User: The target is a DUF4258 domain-containing protein, or possibly one domain of it: MEPTPITDYILTPHAQWELSRRSLSEATIHAILSAPEQRFEVRPGRFVLQSKVVSAHPGKTVLVRVFVDVDRTPAEVVTAYQTSKIAKYWRDDR

The starting binder is a nanobody: EVQLVESGGGLVQAGGSLGLSCSASGLTVTQAIMGWYRQAPGKQREFVARISITGSTGYADTVKGRFTISRDNAKNTVYLQMNSLKPEDTAVYYCSSFSLADGLYWGQGTLVTVSS

In silico complex, binder last:
Amino acid sequence: MEPTPITDYILTPHAQWELSRRSLSEATIHAILSAPEQRFEVRPGRFVLQSKVVSAHPGKTVLVRVFVDVDRTPAEVVTAYQTSKIAKYWRDDR
Amino acid sequence: EVQLVESGGGLVQAGGSLGLSCSASGLTVTQAIMGWYRQAPGKQREFVARISITGSTGYADTVKGRFTISRDNAKNTVYLQMNSLKPEDTAVYYCSSFSLADGLYWGQGTLVTVSS
Repeated sequence: MEPTPITDYILTPHAQWELSRRSLSEATIHAILSAPEQRFEVRPGRFVLQSKVVSAHPGKTVLVRVFVDVDRTPAEVVTAYQTSKIAKYWRDDR
Repeated sequence: EVQLVESGGGLVQAGGSLGLSCSASGLTVTQAIMGWYRQAPGKQREFVARISITGSTGYADTVKGRFTISRDNAKNTVYLQMNSLKPEDTAVYYCSSFSLADGLYWGQGTLVTVSS
């Protein structure tokens, strides 16, 4: 089943600050949320949308994870980060 | 400089087929998430298809089974084969690329018109 995108969202001021500190742009958030490889609920009303991407260090694959509260309109991006620990977070989809 | 150039758009009758191409320069198509989006008049741009860096593909429900995304790594080109076209597939189709190194890029778009 193809993961449902999230197109109607805002970033809170706190989320914007955190993303800036982590060098993750709003364009990155858009790229993940508009066409996520995986989407699942981490707790009631909060989803993670995530995709494998090539990192700024050439040849390295990382997972970008975007956390979104969908129990409000517009949805609110809570935080996002990239990680090299893909196996820890990647869901096996059979 | 990343550049994405779409081609292959045109007028086609319902039930027909059309192949789109996206020629990339300034990036390697296997090192970016490559995708196709479309925008119909008066509507928001919507996801159509994606091919991940590992080659796995994903499709919007509205096109699944009819559209196929692929890439030719030697030509640095991504394709969208569209079969069983419907009037509601009428839109400008955009190629996209994303990596953390380069960010998000869009092509200029190519118009597909499906007549009844």

Where do they meet?

Advisor: With each chain numbered sequentially, the binder's framework residues Y37 and F47 meet target S34 and A35 at the end of a helix. In CDR2, R50 hydrogen-bonds to the target backbone at A35 and P36. Binder I33, I53, F98 and L100 surround V53 on a target strand. All structures and binding changes here are computed predictions, not laboratory measurements.

User: If Q31S, S52K and Y59N go into the binder, is the complex more or less stable?

Advisor: Much less stable, by prediction. In the starting design, CDR1's Q31 grazes target V54 and G59, while in CDR2, S52 rests against target E37 and Y59's backbone hydrogen-bonds to target E2. Lysine might seem a natural partner for E37, but this candidate cannot be placed reliably, and no single mutation can be blamed.

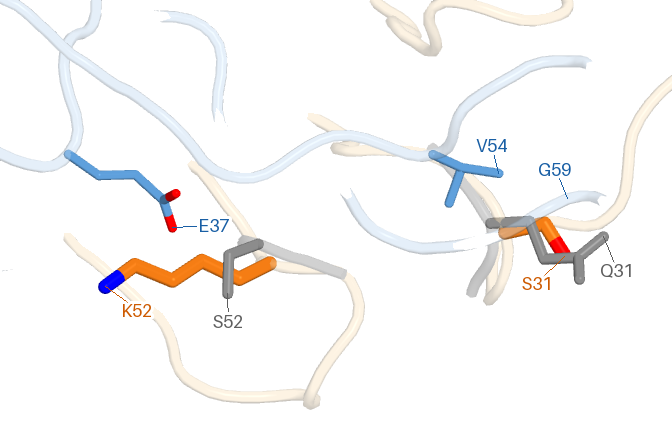
S52K and Q31S are shown with target E37, V54 and G59, with old side chains gray, new ones orange and target residues blue. Each close-up shows one of several predicted models, with close polar atoms joined by dashes; the text counts only contacts that most of the models share.

User: Should I53F be considered a downgrade or an upgrade?

Advisor: A large predicted downgrade. CDR2's I53 lies against target K52, V53, V54 and T61. With phenylalanine, no convincing binding arrangement emerges, suggesting that the ring is too bulky for this spot.

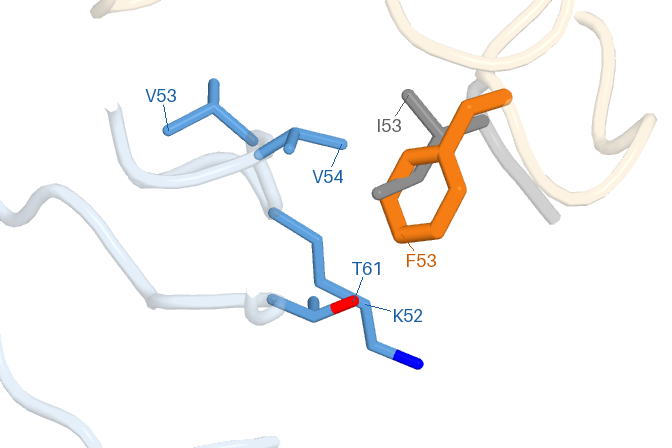
I53F is shown with target K52, V53, V54 and T61.

User: Would R50N make the binder better?

Advisor: Probably not; it looks worse. Arginine hydrogen-bonds to the target backbone at A35 and P36 and leans on E37. Asparagine keeps the A35 bond and touches target S34, but seems too short for the rest. Binder Y37, Y59 and L100 also lose contacts.

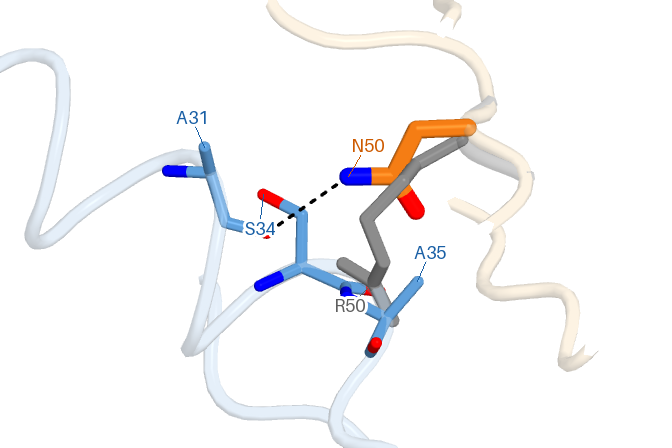
R50N is shown with target A31, S34 and A35, with the old binder laid onto the new pose.

User: Rate G58I as a modification to binding.

Advisor: Harmful, the prediction says. This CDR2 glycine only brushes target E2. Isoleucine reaches target P3, but binder Y37 loses its packing against target S34. The added bulk may nudge the binder out of its fit.

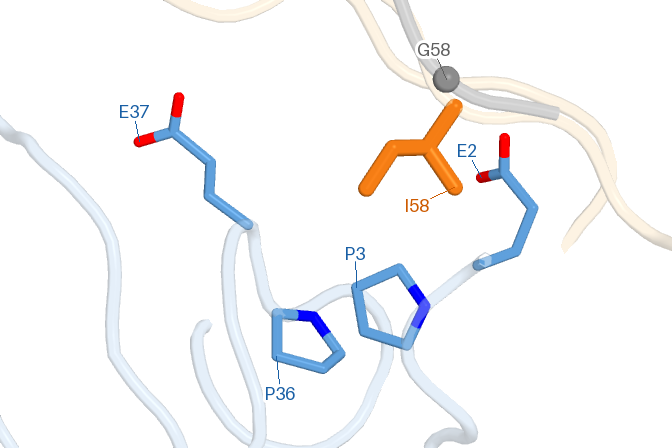
G58I is shown with target E2, P3, P36 and E37.

User: With F98A, is the complex more or less stable?

Advisor: Less stable, as modelled. CDR3's F98 bridges the target helix, at T28 and A31, and the strand, at V53. Alanine scarcely reaches A31, and binder L100 loses its backbone hydrogen bond with target V54. The ring probably both covers nonpolar surface and positions the loop.

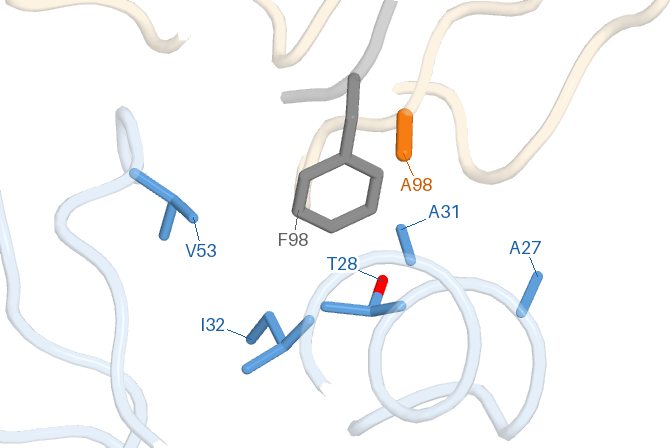
F98A is shown with target A27, T28, A31, I32 and V53.

User: Is R50H a step down or up from the incumbent, the best design so far?

Advisor: A predicted step down, so the starting design stays. Histidine touches target A35 and bonds to its backbone, but gives up target P36 and E37. Binder L100 also trades target V64 for T28. As with asparagine, shorter reach is a plausible cause.

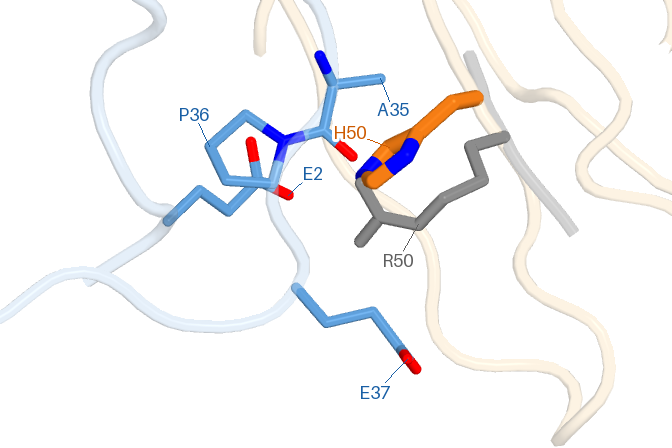
R50H is shown with target E2, A35, P36 and E37.

User: Would A32Y make the binder better?

Advisor: Probably, yes; it is predicted to improve binding and becomes the incumbent. This CDR1 alanine has no consistent target contact, whereas tyrosine lays its ring against target V54. The binder also shifts: F47 moves from target A35 to H30 and S34, R50 gains a hydrogen bond to target H30, and Y37 leaves target S34. The gain could come from covering the valine, from the new seating, or both.

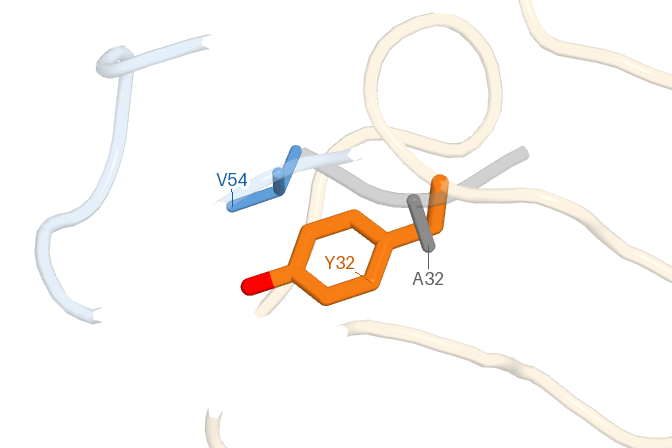
A32Y is shown with target V54.

User: How does I53V rate on top of A32Y?

Advisor: Beneficial, by prediction, and it is carried forward. Valine keeps this CDR2 position's backbone hydrogen bond to target E37 but gives up isoleucine's contacts with target K52 and V53. Binder L100 gains target Q82, while L104 leaves target A27. Taken with I53F, this suggests that a smaller side chain fits more easily here.

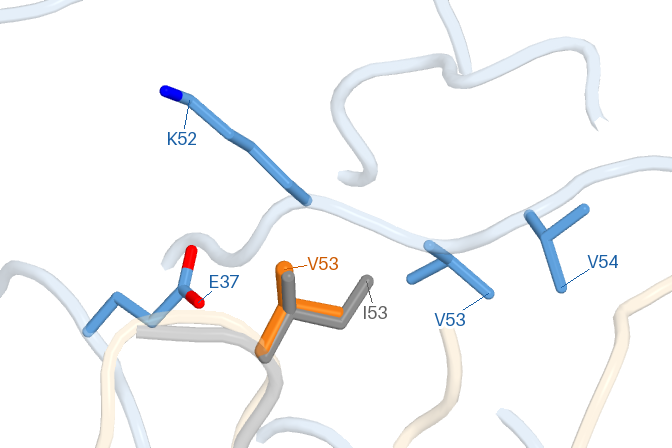
I53V is shown with target E37, K52, V53 and V54.

User: If T57I goes in, is the complex more or less stable?

Advisor: It is expected to be less stable. CDR2's T57 hydrogen-bonds to target E2 through both backbone and side chain. Isoleucine keeps only the backbone bond, so the missing hydroxyl is the likely cost. Binder S56 picks up target E37, but L100 loses target Q82.

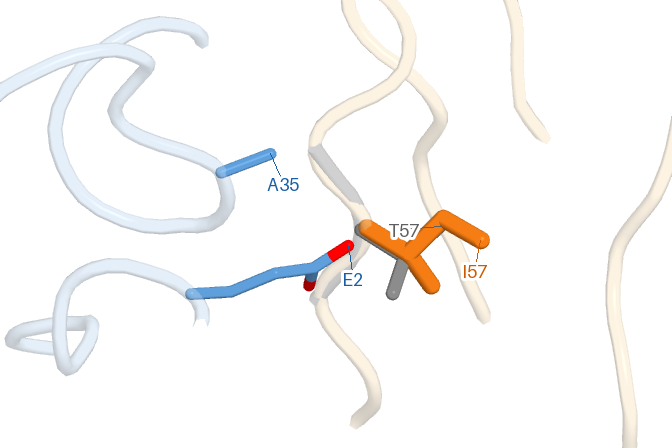
T57I is shown with target E2 and A35.

User: Is the candidate with T57A, G58R and F98M a downgrade or an upgrade?

Advisor: A severe predicted downgrade, with no dependable placement on the target. It removes the hydroxyl that bonds to target E2, puts a large charged residue where glycine skims target P5, S34 and A35, and replaces the ring between helix and strand. Any of these could contribute.

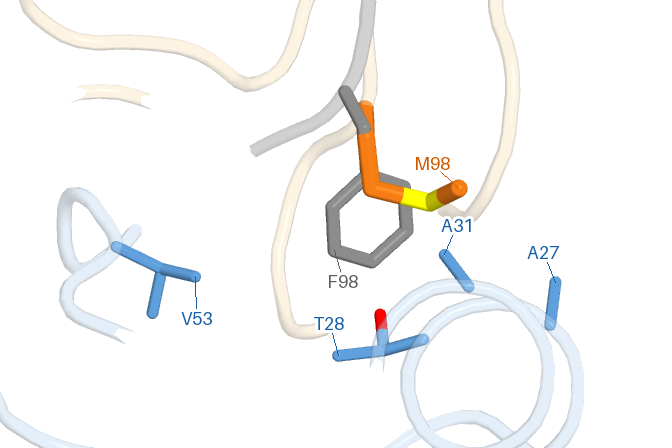
F98M is shown with target A27, T28, A31 and V53.

User: Would Q31E, S52A and A101S together improve the binder?

Advisor: Probably not; it looks far worse. Binder position 31 still only grazes target V54. A52 touches target E37 without serine's hydrogen bond, and CDR3's S101 loses alanine's backbone bond with target S55 and its snug contact with A56. The binder shifts, with Y32 leaving target V54, and F47 and R50 turning from target H30 back toward A35. This candidate alone cannot apportion the damage.

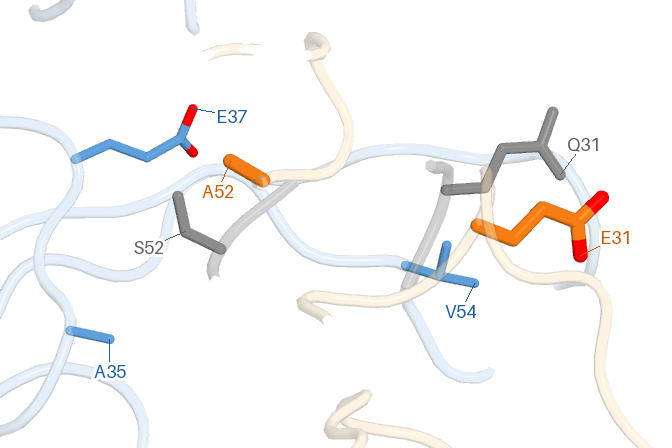
S52A and Q31E are shown with target A35, E37 and V54.

User: Rate Q31L, R50H and T57M as a set.

Advisor: Very harmful, the prediction says. The incumbent's R50 hydrogen-bonds to target H30 and S34 and lies along A31 and A35; histidine retains only S34 and A31. M57 loses the side-chain bond to target E2, and L31 remains at the fringe of target V54. The lost polar contacts are plausible causes.

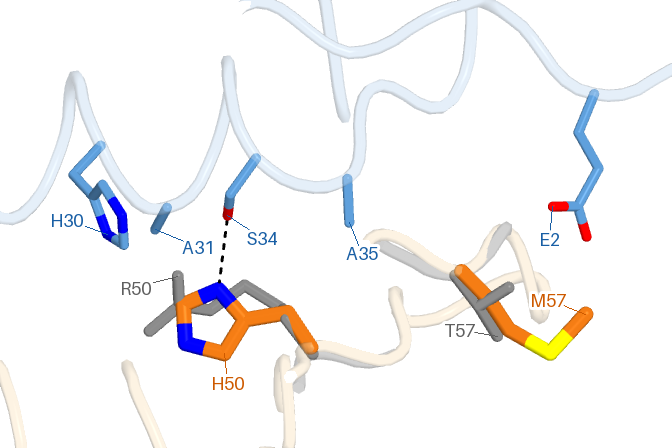
R50H and T57M are shown with target E2, H30, A31, S34 and A35.

User: With R50L, Y59E and A101M, is the complex more or less stable?

Advisor: Far less stable, as computed. L50 touches target A31, but its side chain cannot hydrogen-bond. E59 loses tyrosine's faint contact with target S34, and M101 keeps target A56 but drops the backbone bond with S55. Binder Y37 gains a hydrogen bond to target H30, apparently too little to compensate.

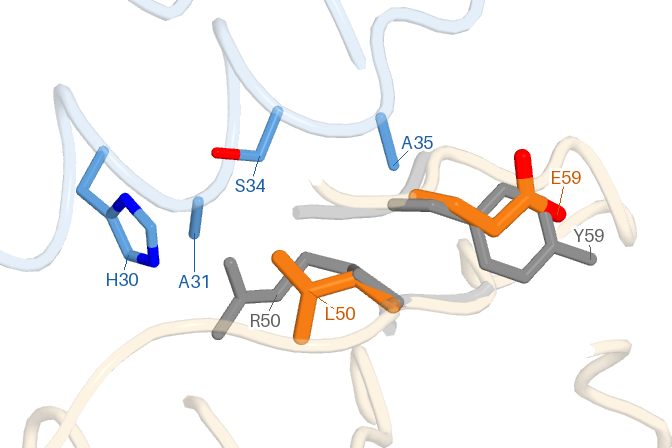
R50L and Y59E are shown with target H30, A31, S34 and A35.

User: Should S52A alone count as a downgrade or an upgrade?

Advisor: A large predicted downgrade. Alanine stays against target E37 but lacks the hydroxyl that bonds to it. Binder V53 also loses its backbone bond to E37, and F98 leaves target A27. In this incumbent, serine seems to help hold CDR2 around the glutamate.

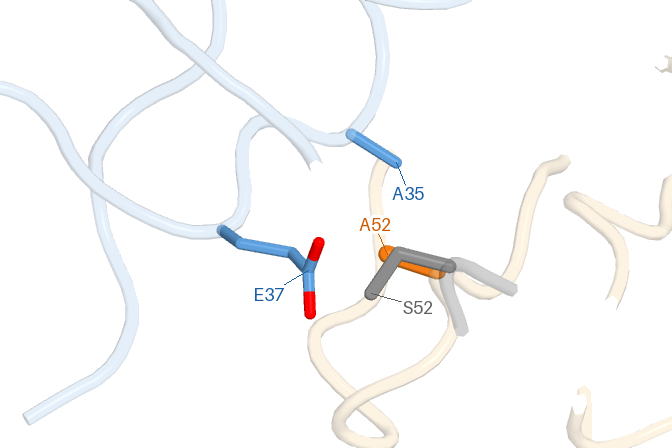
S52A is shown with target A35 and E37.

User: Would R50H alone improve the current incumbent?

Advisor: Probably not; it looks far worse. Histidine keeps the bond to target S34 and the contact with A31 but misses H30 and A35. Binder I33 slips from target V53 to A31, and L100 loses target Q82. Arginine's long reach appears useful in either seating of the binder.

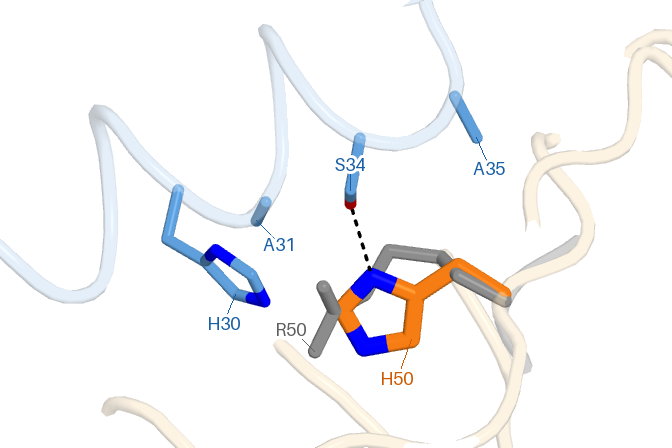
R50H is shown with target H30, A31, S34 and A35.

User: Rate S52A, T54N and A101G together.

Advisor: Beneficial, by prediction, and this candidate becomes the incumbent. In CDR2, A52 and N54 both touch target E37 without the former side-chain hydrogen bonds. N54 keeps its backbone bond to E37, while binder V53 loses its own. In CDR3, G101 gives up the backbone bond with target S55 and only skims S55 and A56.

These losses do not explain the gain. Since S52A alone looks very harmful, T54N, A101G or both presumably change what position 52 needs or outweigh its cost.

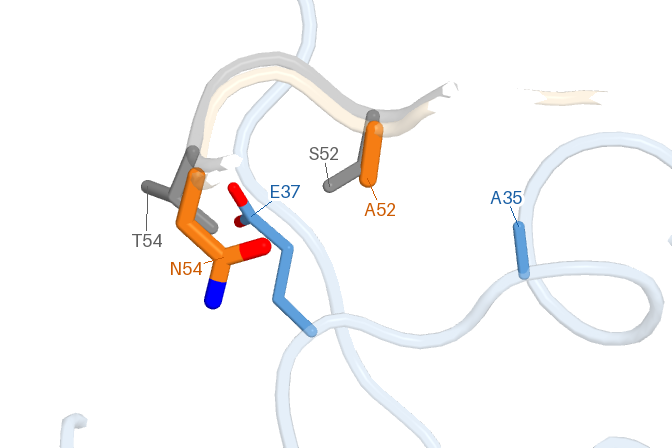
T54N and S52A are shown with target A35 and E37.

User: If I33N, R50M and S99T go in, is the complex more or less stable?

Advisor: Much less stable, as predicted, with no trustworthy bound arrangement. CDR1's I33 turns polar beside target V53, methionine cannot supply R50's hydrogen bonds to target H30 and S34, and CDR3's S99 gains a methyl group beside target V54. Their effects cannot be separated.

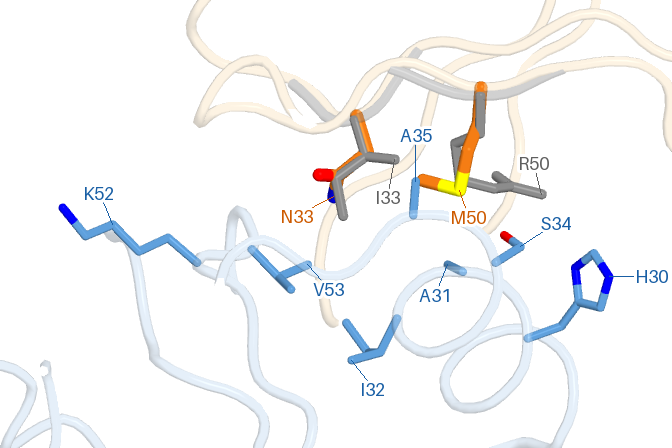
R50M and I33N are shown with target H30, A31, I32, S34, A35, K52 and V53, with the variant laid onto the earlier design's pose.

User: Which design is best overall?

Advisor: The one carrying A32Y, S52A, I53V, T54N and A101G. It is predicted to bind far better than the start, with a confidently modelled interface.

Its sequence is: EVQLVESGGGLVQAGGSLGLSCSASGLTVTQYIMGWYRQAPGKQREFVARIAVNGSTGYADTVKGRFTISRDNAKNTVYLQMNSLKPEDTAVYYCSSFSLGDGLYWGQGTLVTVSS

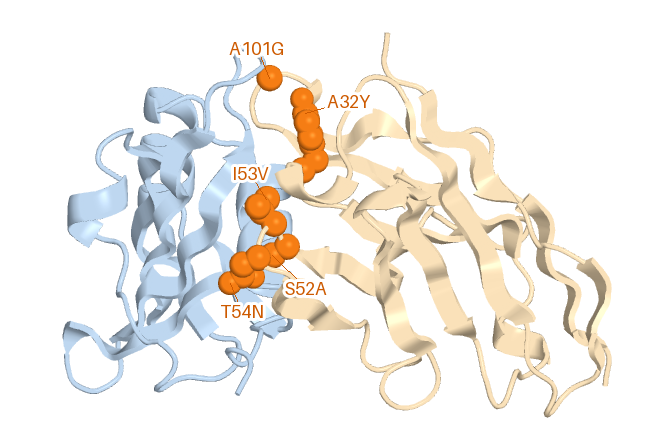
The whole final complex is shown with the target pale blue, the binder pale orange and side chains that differ from the start as orange spheres.

User: What does this target want from a binder?

Advisor: The predictions favor nonpolar cover for target V53, V54 and the neighboring helix. The binder supplies it with aromatic Y32 and F98 and aliphatic I33 and L100, whose backbone also pairs with the target strand, while F47 rests against target H30 and S34. The case for F47 and L100 comes from contacts alone, and I33 is never changed by itself.

They also favor a long hydrogen-bond donor at binder position 50, where arginine reaches target H30 and S34, and a hydroxyl at 57 for target E2. Near target E37, they prefer a compact valine at binder position 53, and serine at 52 unless alanine comes with N54 and G101.

They disfavor shortening R50, shrinking F98, making T57 nonpolar and adding bulk at binder positions 53 or 58. More contacts do not always mean better predicted binding, so each mutation is best judged in the sequence that carries it.